Client: My starting design is a 70-residue minibinder: SSEEYDDMLVIVSDMYKDSGGSGIDMNVMISSMKAILAPLEKARDKLSPEQRRKLAILQKKVSALEAANQ

Its target is a transcriptional repressor from Eubacteriales: MQRYETKQRKRLFSFFSENPDRQFTIEELTNSIDDISLSAIYRNVNRMLRDGTIKRFQAEGQRKFLYQYVGGDCSKHLHLKCNSCGRIIHIEGEKANAVVDSVRESFDFDMDKKATMIIGECSQCK

In silico complex, binder last:
């Protein structure tokens, strides 16, 4: 089922994935995609940050956000579980990608993020 | 849902942090943030205490930004 939001999401995804070495401002994204509201861009960008599709940086000397494509295949979340209190921590975006990439680069191994739970102890329970 | 309210609060917060340097028309930024804050205010009784606190902070920030832009 296609929805207006799905169409906008696909266009935004294609824009990032076709320009993986570029960093974009919200203004550049707004200018590149017709008939998309500012709130819709921020909503879709936030979703893409949360699932690890893109990364966010600060603009040099201007304190504005820049966004860059990271990769589609490692967009799933990672989870931490504290064995003492049972708290579940969700690792998203850049931090999840860093873990996944480190394992891939060091061991030539693709993590199954859906089946992966990192067990430890949170600082409050230390 | 509570996750949807958190997402809306994050979106407004990001728009606010980006508003001074983005190159986007400040009136458009402010009206867009207000369009998200309005339904959050209507749902105030469904928000957690923490979400209400975040909402109040953002409403004050956007109001101050609007006053400064006039």
């Amino acid at each position: 089922m296609q929805r207006y939001e799905t169409k906008q999401r696909k266009r935004l995804f294609s824009f990032f994935s076709e320009n993986p070495d570029r960093q974009f401002t919200i203004e550049e994204l707004t200018n590149s995609i017709d008939d998309i509201s500012l709130s819709a861009i921020y909503r879709n960008v936030n979703r893409m940050l949360r699932d690890g599709t893109i990364k966010r940086f600060q603009a040099e000397g201007q304190r504005k956000f820049l966004y860059q494509y990271v990769g589609g295949d490692c967009s799933k979340h990672l989870h931490l579980k504290c064995n003492s209190c049972g708290r579940i921590i969700h690792i998203e975006g850049e931090k999840a990608n860093a873990v996944v990439d480190s394992v891939r680069e060091s061991f030539d191994f693709d993590m199954d993020k859906k089946a992966t739970m990192i067990i430890g102890e949170c600082s409050q329970c230390k | 849902s509570s996750e949807e309210y958190d997402d809306m609060l994050v979106i407004v917060s990001d728009m606010y942090k980006d508003s001074g340097g983005s190159g986007i028309d400040m009136n458009v930024m402010i009206s867009s943030m207000k369009a998200i804050l309005a339904p959050l205010e209507k749902a105030r009784d469904k928000l957690s205490p923490e979400q209400r606190r975040k909402l109040a902070i953002l409403q004050k920030k956007v109001s101050a930004l609007e006053a400064a832009n006039q």

How does the binder sit?

Consultant: Mainly along its first helix. Binder Asp7 and Asp14 form salt bridges with target Arg50 and Arg56, and binder Asp18 hydrogen-bonds to target Tyr42 and the Phe65 backbone. Binder Ile11 rests against target Arg43, Met15 against target Leu38 and Tyr42, and Lys17 against target Phe65. In the binder's loop, Ile24 covers target Ile26, Glu27 and Leu38. All structures and binding changes here are computed predictions, unconfirmed by measurement.

Client: Would you classify binding after the binder mutation p.Gly21Asp as increased, decreased or unchanged?

Consultant: Decreased, by prediction. This loop position goes from grazing target Lys64 to packing against it, which doesn't explain the loss.

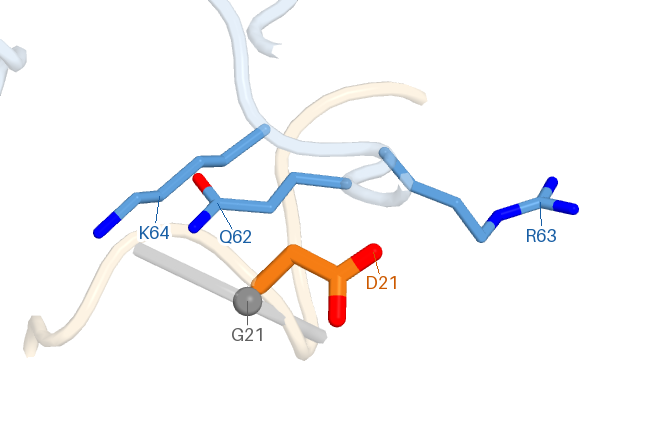
Binder p.Gly21Asp near target Gln62, Arg63 and Lys64, with the old side chain gray, the new one orange and target residues blue. These views use one predicted model apiece and draw its polar contacts as dashes; the text follows the consensus of the predictions, so the two can differ.

Client: What's the effect of p.Met15Tyr with p.Asp18Glu?

Consultant: Negative, and predicted to be strongly so. The candidate has no reliable pose. Tyrosine may be too bulky where methionine meets target Leu38 and Tyr42, though neither mutation is isolated.

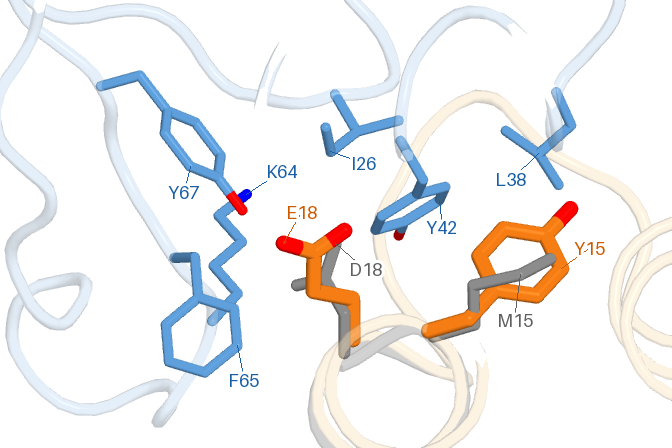
Binder p.Met15Tyr and p.Asp18Glu, overlaid on the incumbent's pose, with target Leu38, Tyr42 and Phe65.

Client: Will the target be bound less tightly after p.Asp18Ala, p.Ser22Gly and p.Ile24Val?

Consultant: Yes, far less tightly in the model, with placement uncertain. Alanine cannot make binder Asp18's hydrogen bonds, glycine may loosen the loop, and valine offers less nonpolar surface. Any of these could contribute.

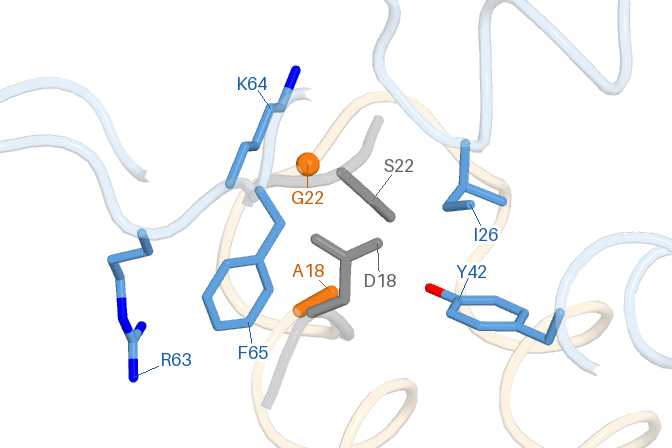
Binder p.Asp18Ala and p.Ser22Gly with target Tyr42, Lys64 and Phe65.

Client: What's your best estimate: does p.Asp18Lys with p.Ile36Val strengthen, weaken or preserve binding?

Consultant: Weakens it greatly, by this estimate, leaving no dependable pose. Binder Ile36, in the second helix, only brushes target Ser39, so I suspect the charge reversal, which removes the acceptor for target Tyr42 and the Phe65 backbone.

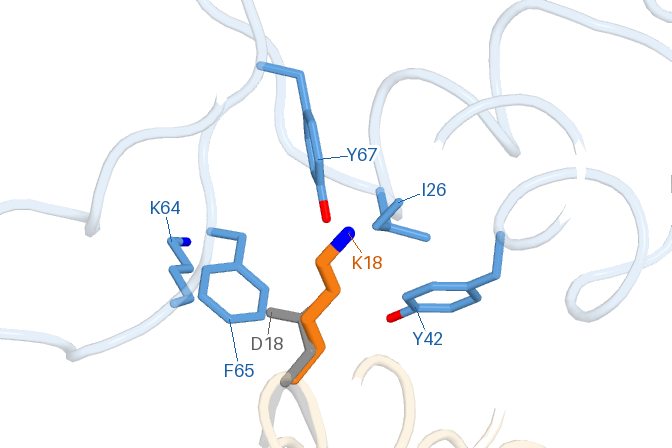
Binder p.Asp18Lys, overlaid on the incumbent's pose, with target Tyr42, Lys64 and Phe65.

Client: Is binding increased, decreased or unchanged by p.Ser32Ala?

Consultant: Decreased, as computed. In the second helix, alanine settles against target Leu38, which serine hardly reaches. That looks compatible, so the contacts leave the decline unexplained.

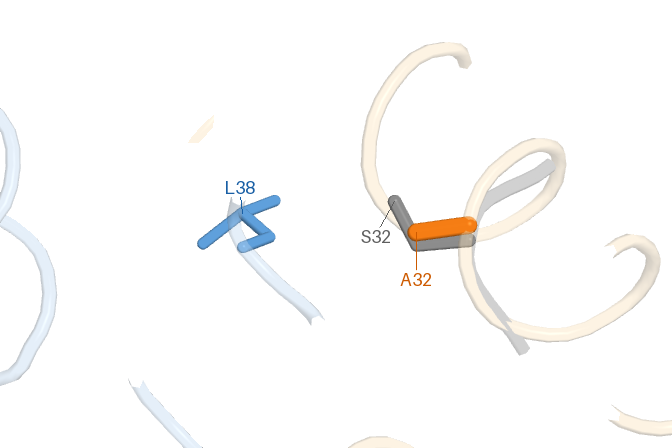
Binder p.Ser32Ala beside target Leu38.

Client: What's your verdict on p.Met29Ile with p.Ser32Phe?

Consultant: Negative, with a large predicted loss. Both original second-helix residues skim target Leu38, and binder Met29 also skims target Tyr42. The candidate can't be placed confidently; a branched side chain and a large ring may crowd this face.

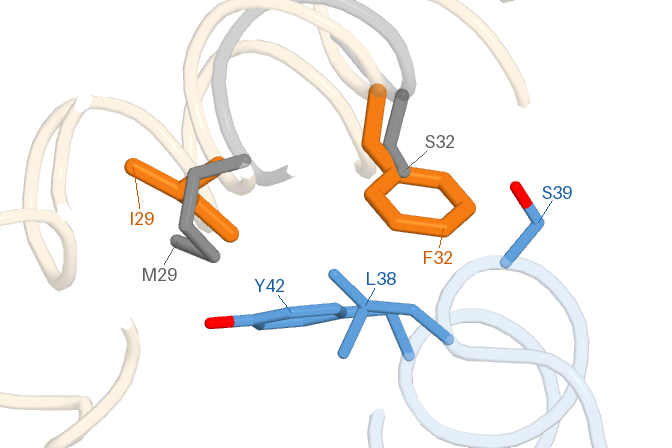
Binder p.Met29Ile and p.Ser32Phe with target Leu38, Ser39 and Tyr42.

Client: Will the target be held less tightly after p.Met15Leu?

Consultant: Yes, far less tightly, by prediction, and no trustworthy pose emerges. Leucine is also hydrophobic, so shape probably matters: unbranched, flexible methionine may fit against target Leu38 and Tyr42 where leucine cannot.

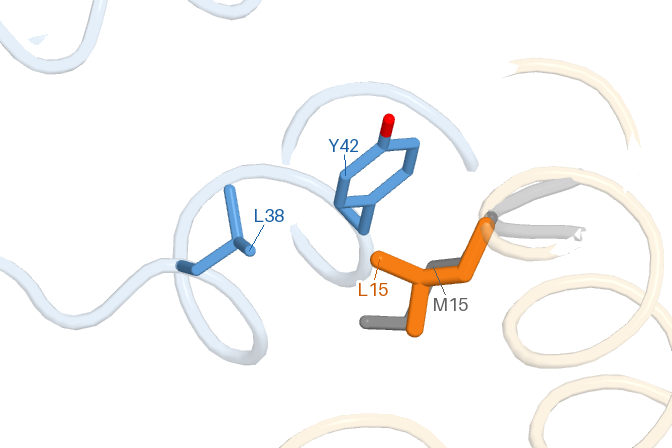
Binder p.Met15Leu beside target Leu38 and Tyr42.

Client: Do you estimate that p.Tyr5Phe, p.Ile11Ala and p.Asp18Glu strengthen, weaken or preserve binding?

Consultant: Roughly preserve it, by this estimate. Binder position 5 makes no lasting contact either way, and Ala11 meets target Tyr42 as well as Arg43. Binder Glu18 keeps aspartate's hydrogen bonds and reaches target Lys64, suggesting the longer acid fits. The starting design remains the incumbent.

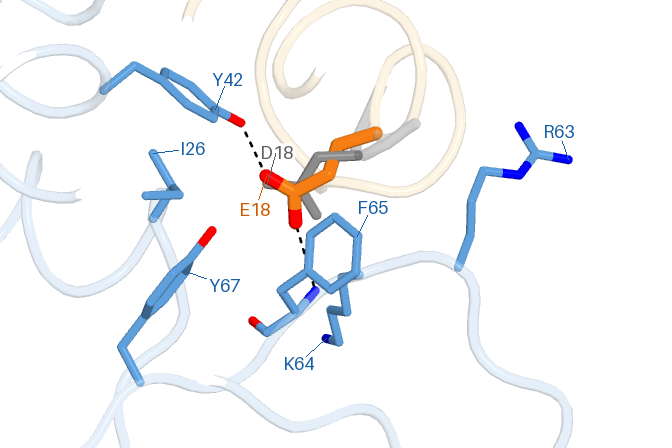
Binder p.Asp18Glu with target Tyr42, Lys64 and Phe65.

Client: How would you classify binding after p.Val10Asn, p.Lys17Tyr and p.Asp18Glu?

Consultant: Increased, by prediction, making this the incumbent. Binder Tyr17 keeps lysine's contact with target Phe65, hydrogen-bonds to target Gln58, and engages target Arg63 through packing and a backbone hydrogen bond. Binder Glu18 retains its hydrogen bonds, while Asn10 loses valine's faint touch on target Asn46. The aromatic ring plausibly helps, but all three mutations advance together.

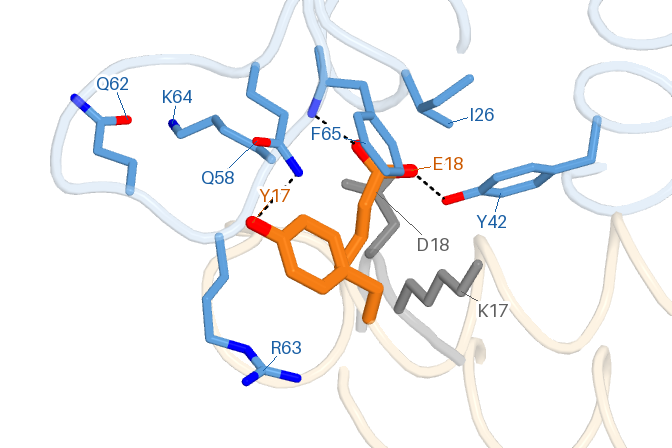
Binder p.Lys17Tyr and p.Asp18Glu with target Tyr42, Gln58, Arg63 and Phe65.

Client: What's the effect of p.Ile36Leu?

Consultant: Neutral, as modelled, so the incumbent stays. A glancing contact shifts from target Ser39 to Arg43, suggesting a peripheral position, and binder Asp7 loses its packing against target Arg50.

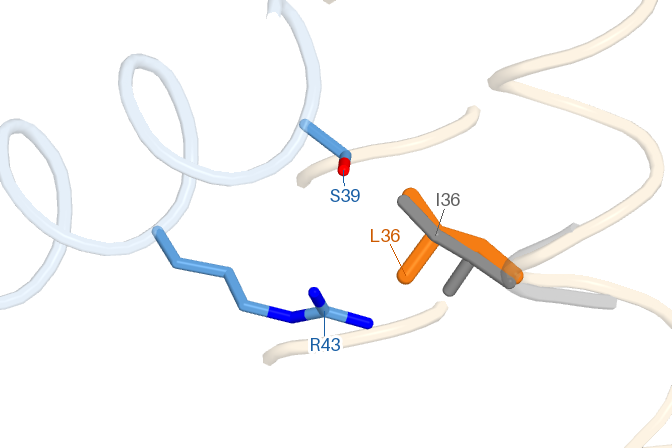
Binder p.Ile36Leu with target Ser39 and Arg43.

Client: Will the target be bound less tightly after p.Gly21Asp and p.Ser32Ala together?

Consultant: No, more tightly, by prediction, and this becomes the incumbent. Binder Asp21 now lies against target Arg63 and hydrogen-bonds to its backbone, while binder Ala32 nestles against target Leu38 and Ser39. Some hydrogen bonds disappear, including binder Tyr17's to target Arg63. Each mutation alone hurts the starting design, so the benefit may depend on their pairing or on the remodelled first helix.

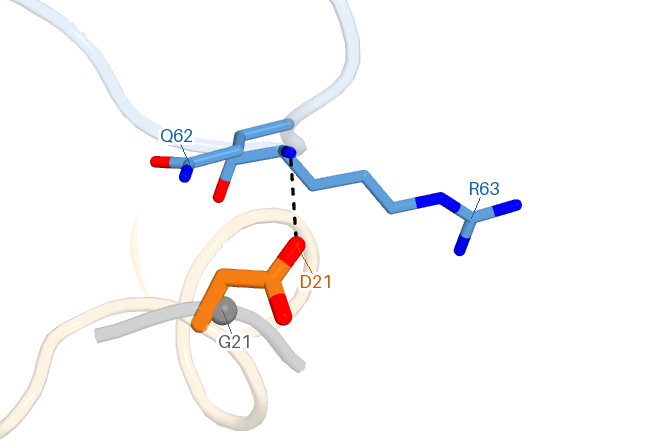
Binder p.Gly21Asp with target Gln62 and Arg63.

Client: What's your best estimate for p.Ile11Ala alone?

Consultant: It strengthens binding, by this estimate, and joins the incumbent. Alanine keeps target Tyr42 and Arg43 but gives up Asn46. Binder Glu4 gains a salt bridge to target Arg47, and binder Asp7 packs against target Asn46 and Arg47. The smaller side chain may let the helix settle closer, despite some lost packing on target Ile26 and Leu38.

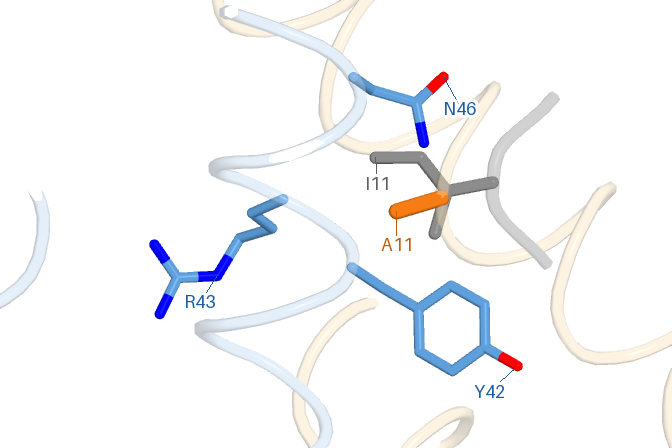
Binder p.Ile11Ala with target Tyr42, Arg43 and Asn46.

Client: Is binding increased, decreased or unchanged after p.Glu3Phe, p.Glu4Ser and p.Met15Lys?

Consultant: Decreased sharply, as computed, with no reliable placement. The mutations remove the acids paired with target Arg50 and Arg47 and put a positive charge where methionine meets target Tyr42. All seem ill suited to this arginine-rich face.

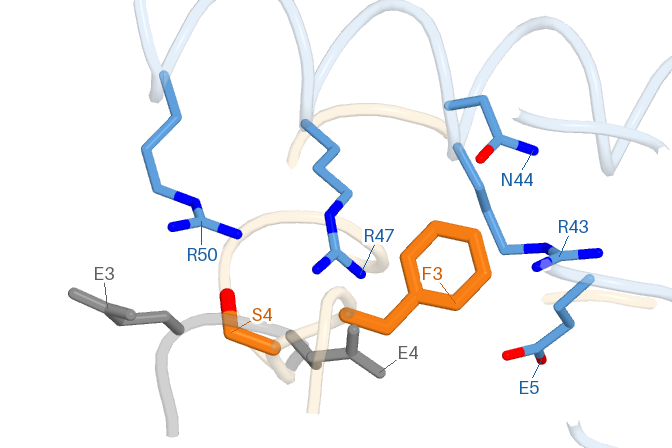
Binder p.Glu3Phe and p.Glu4Ser, overlaid on the incumbent's pose, with target Arg43, Arg47 and Arg50.

Client: A verdict on the effect of p.Ala32Lys?

Consultant: Negative, by prediction. Lysine still meets target Leu38 and swaps packing on target Ser39 for a backbone hydrogen bond, but binder Ile36 loses target Arg43. A long, positive side chain may sit awkwardly here.

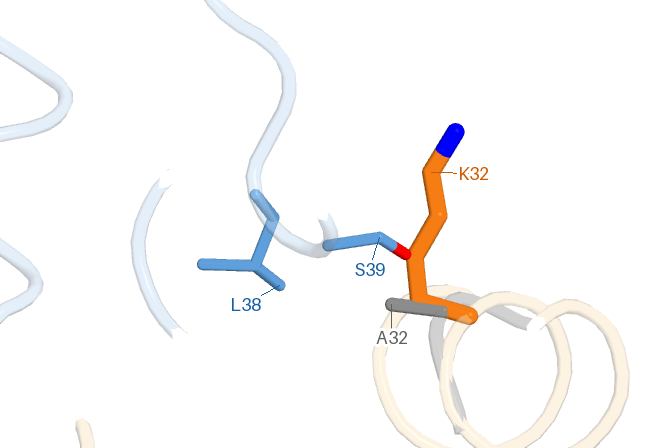
Binder p.Ala32Lys with target Leu38 and Ser39.

Client: Will the target be held less tightly after p.Asn10Ser, p.Asp14Ala and p.Tyr17Leu?

Consultant: Yes, less tightly, in the model. Binder Ser10 gains packing on target Asn46, but Ala14 loses the salt bridge to target Arg56, the hydrogen bond to Asn46 and contact with Phe65. Binder Leu17 keeps target Phe65 while losing Gln58 and Arg63. The missing polar interactions probably outweigh the gain.

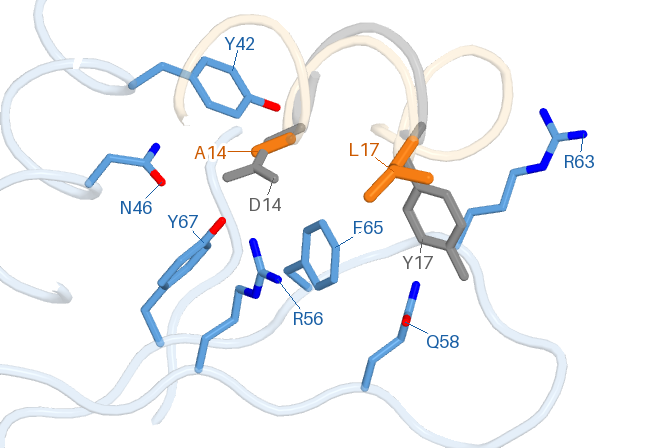
Binder p.Asp14Ala and p.Tyr17Leu with target Asn46, Arg56, Gln58 and Phe65.

Client: Would you estimate that p.Glu4Ile with p.Ile24Val strengthens, weakens or preserves binding?

Consultant: Weakens it, by this estimate. Binder Ile4 cannot keep the salt bridge to target Arg47, and the shorter binder Val24 leaves target Glu27 and only grazes Leu38. Either loss could be responsible.

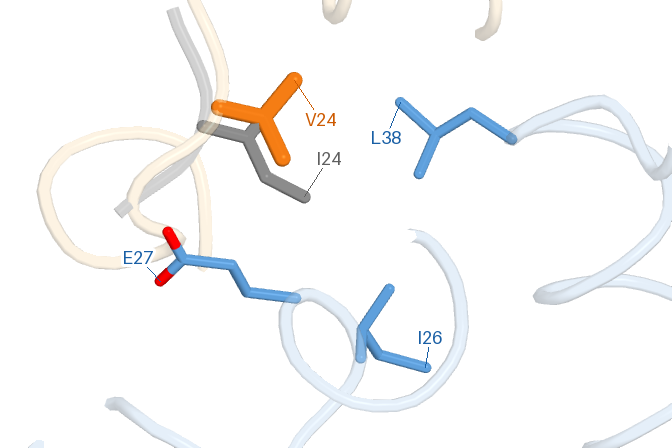
Binder p.Ile24Val with target Ile26, Glu27 and Leu38.

Client: How would you classify binding after p.Ala11Thr, p.Tyr17Gln and p.Ile24Lys?

Consultant: Decreased greatly, by prediction. Binder Thr11 adds a hydrogen bond to target Asn46, yet binder Glu4 and Asp7 lose target Arg47, perhaps because branching displaces the helix. Binder Gln17 keeps only target Phe65, and binder Lys24 makes no lasting contact. The blame can't be apportioned.

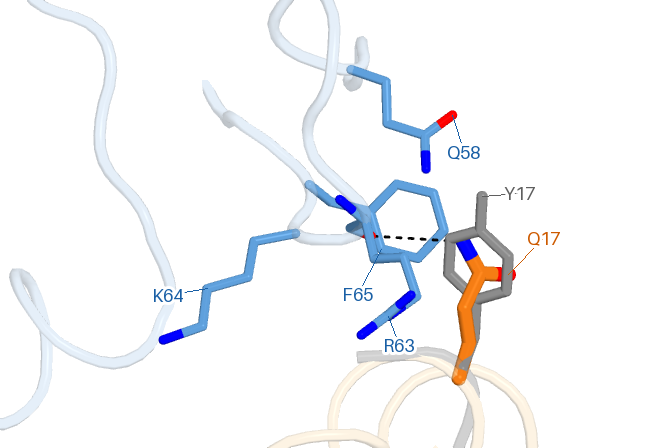
Binder p.Tyr17Gln with target Gln58, Arg63 and Phe65.

Client: Which design comes out best?

Consultant: The incumbent carrying p.Val10Asn, p.Ile11Ala, p.Lys17Tyr, p.Asp18Glu, p.Gly21Asp and p.Ser32Ala. It is predicted to bind far better than the start, with a confidently modelled interface: SSEEYDDMLNAVSDMYYESGDSGIDMNVMISAMKAILAPLEKARDKLSPEQRRKLAILQKKVSALEAANQ

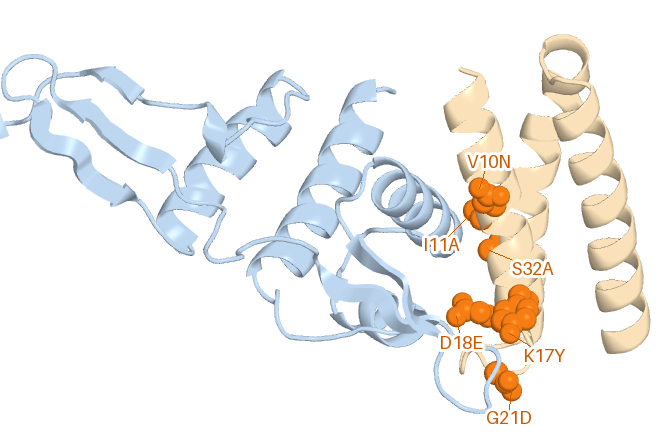
The final complex, with the target pale blue, the binder pale orange and side chains differing from the start as orange spheres.

Client: What does this target want from a binder?

Consultant: The predictions favor an acidic helix facing the target's arginines, with binder Glu3 and Asp7 at target Arg50, Glu4 at target Arg47, and Asp14 at target Arg56. Around target Tyr42, they favor a small alanine at binder position 11, flexible methionine at 15, and a carboxylate at 18 that also reaches the target's Phe65 backbone.

Binder Tyr17 supplies a ring and a hydroxyl for target Gln58, Arg63 and Phe65, while binder Ile24 and Ala32 give target Leu38 nonpolar cover. Binder Asp21 and Ala32 are favored as a pair alongside the revised helix, though not singly in the starting design.

The predictions argue against replacing binder Met15, even with leucine, and against enlarging positions 11 or 32. On the less certain evidence of combined mutations, they also discourage removing the interface acids, giving up the tyrosine at 17, or putting a shorter or charged side chain at 24.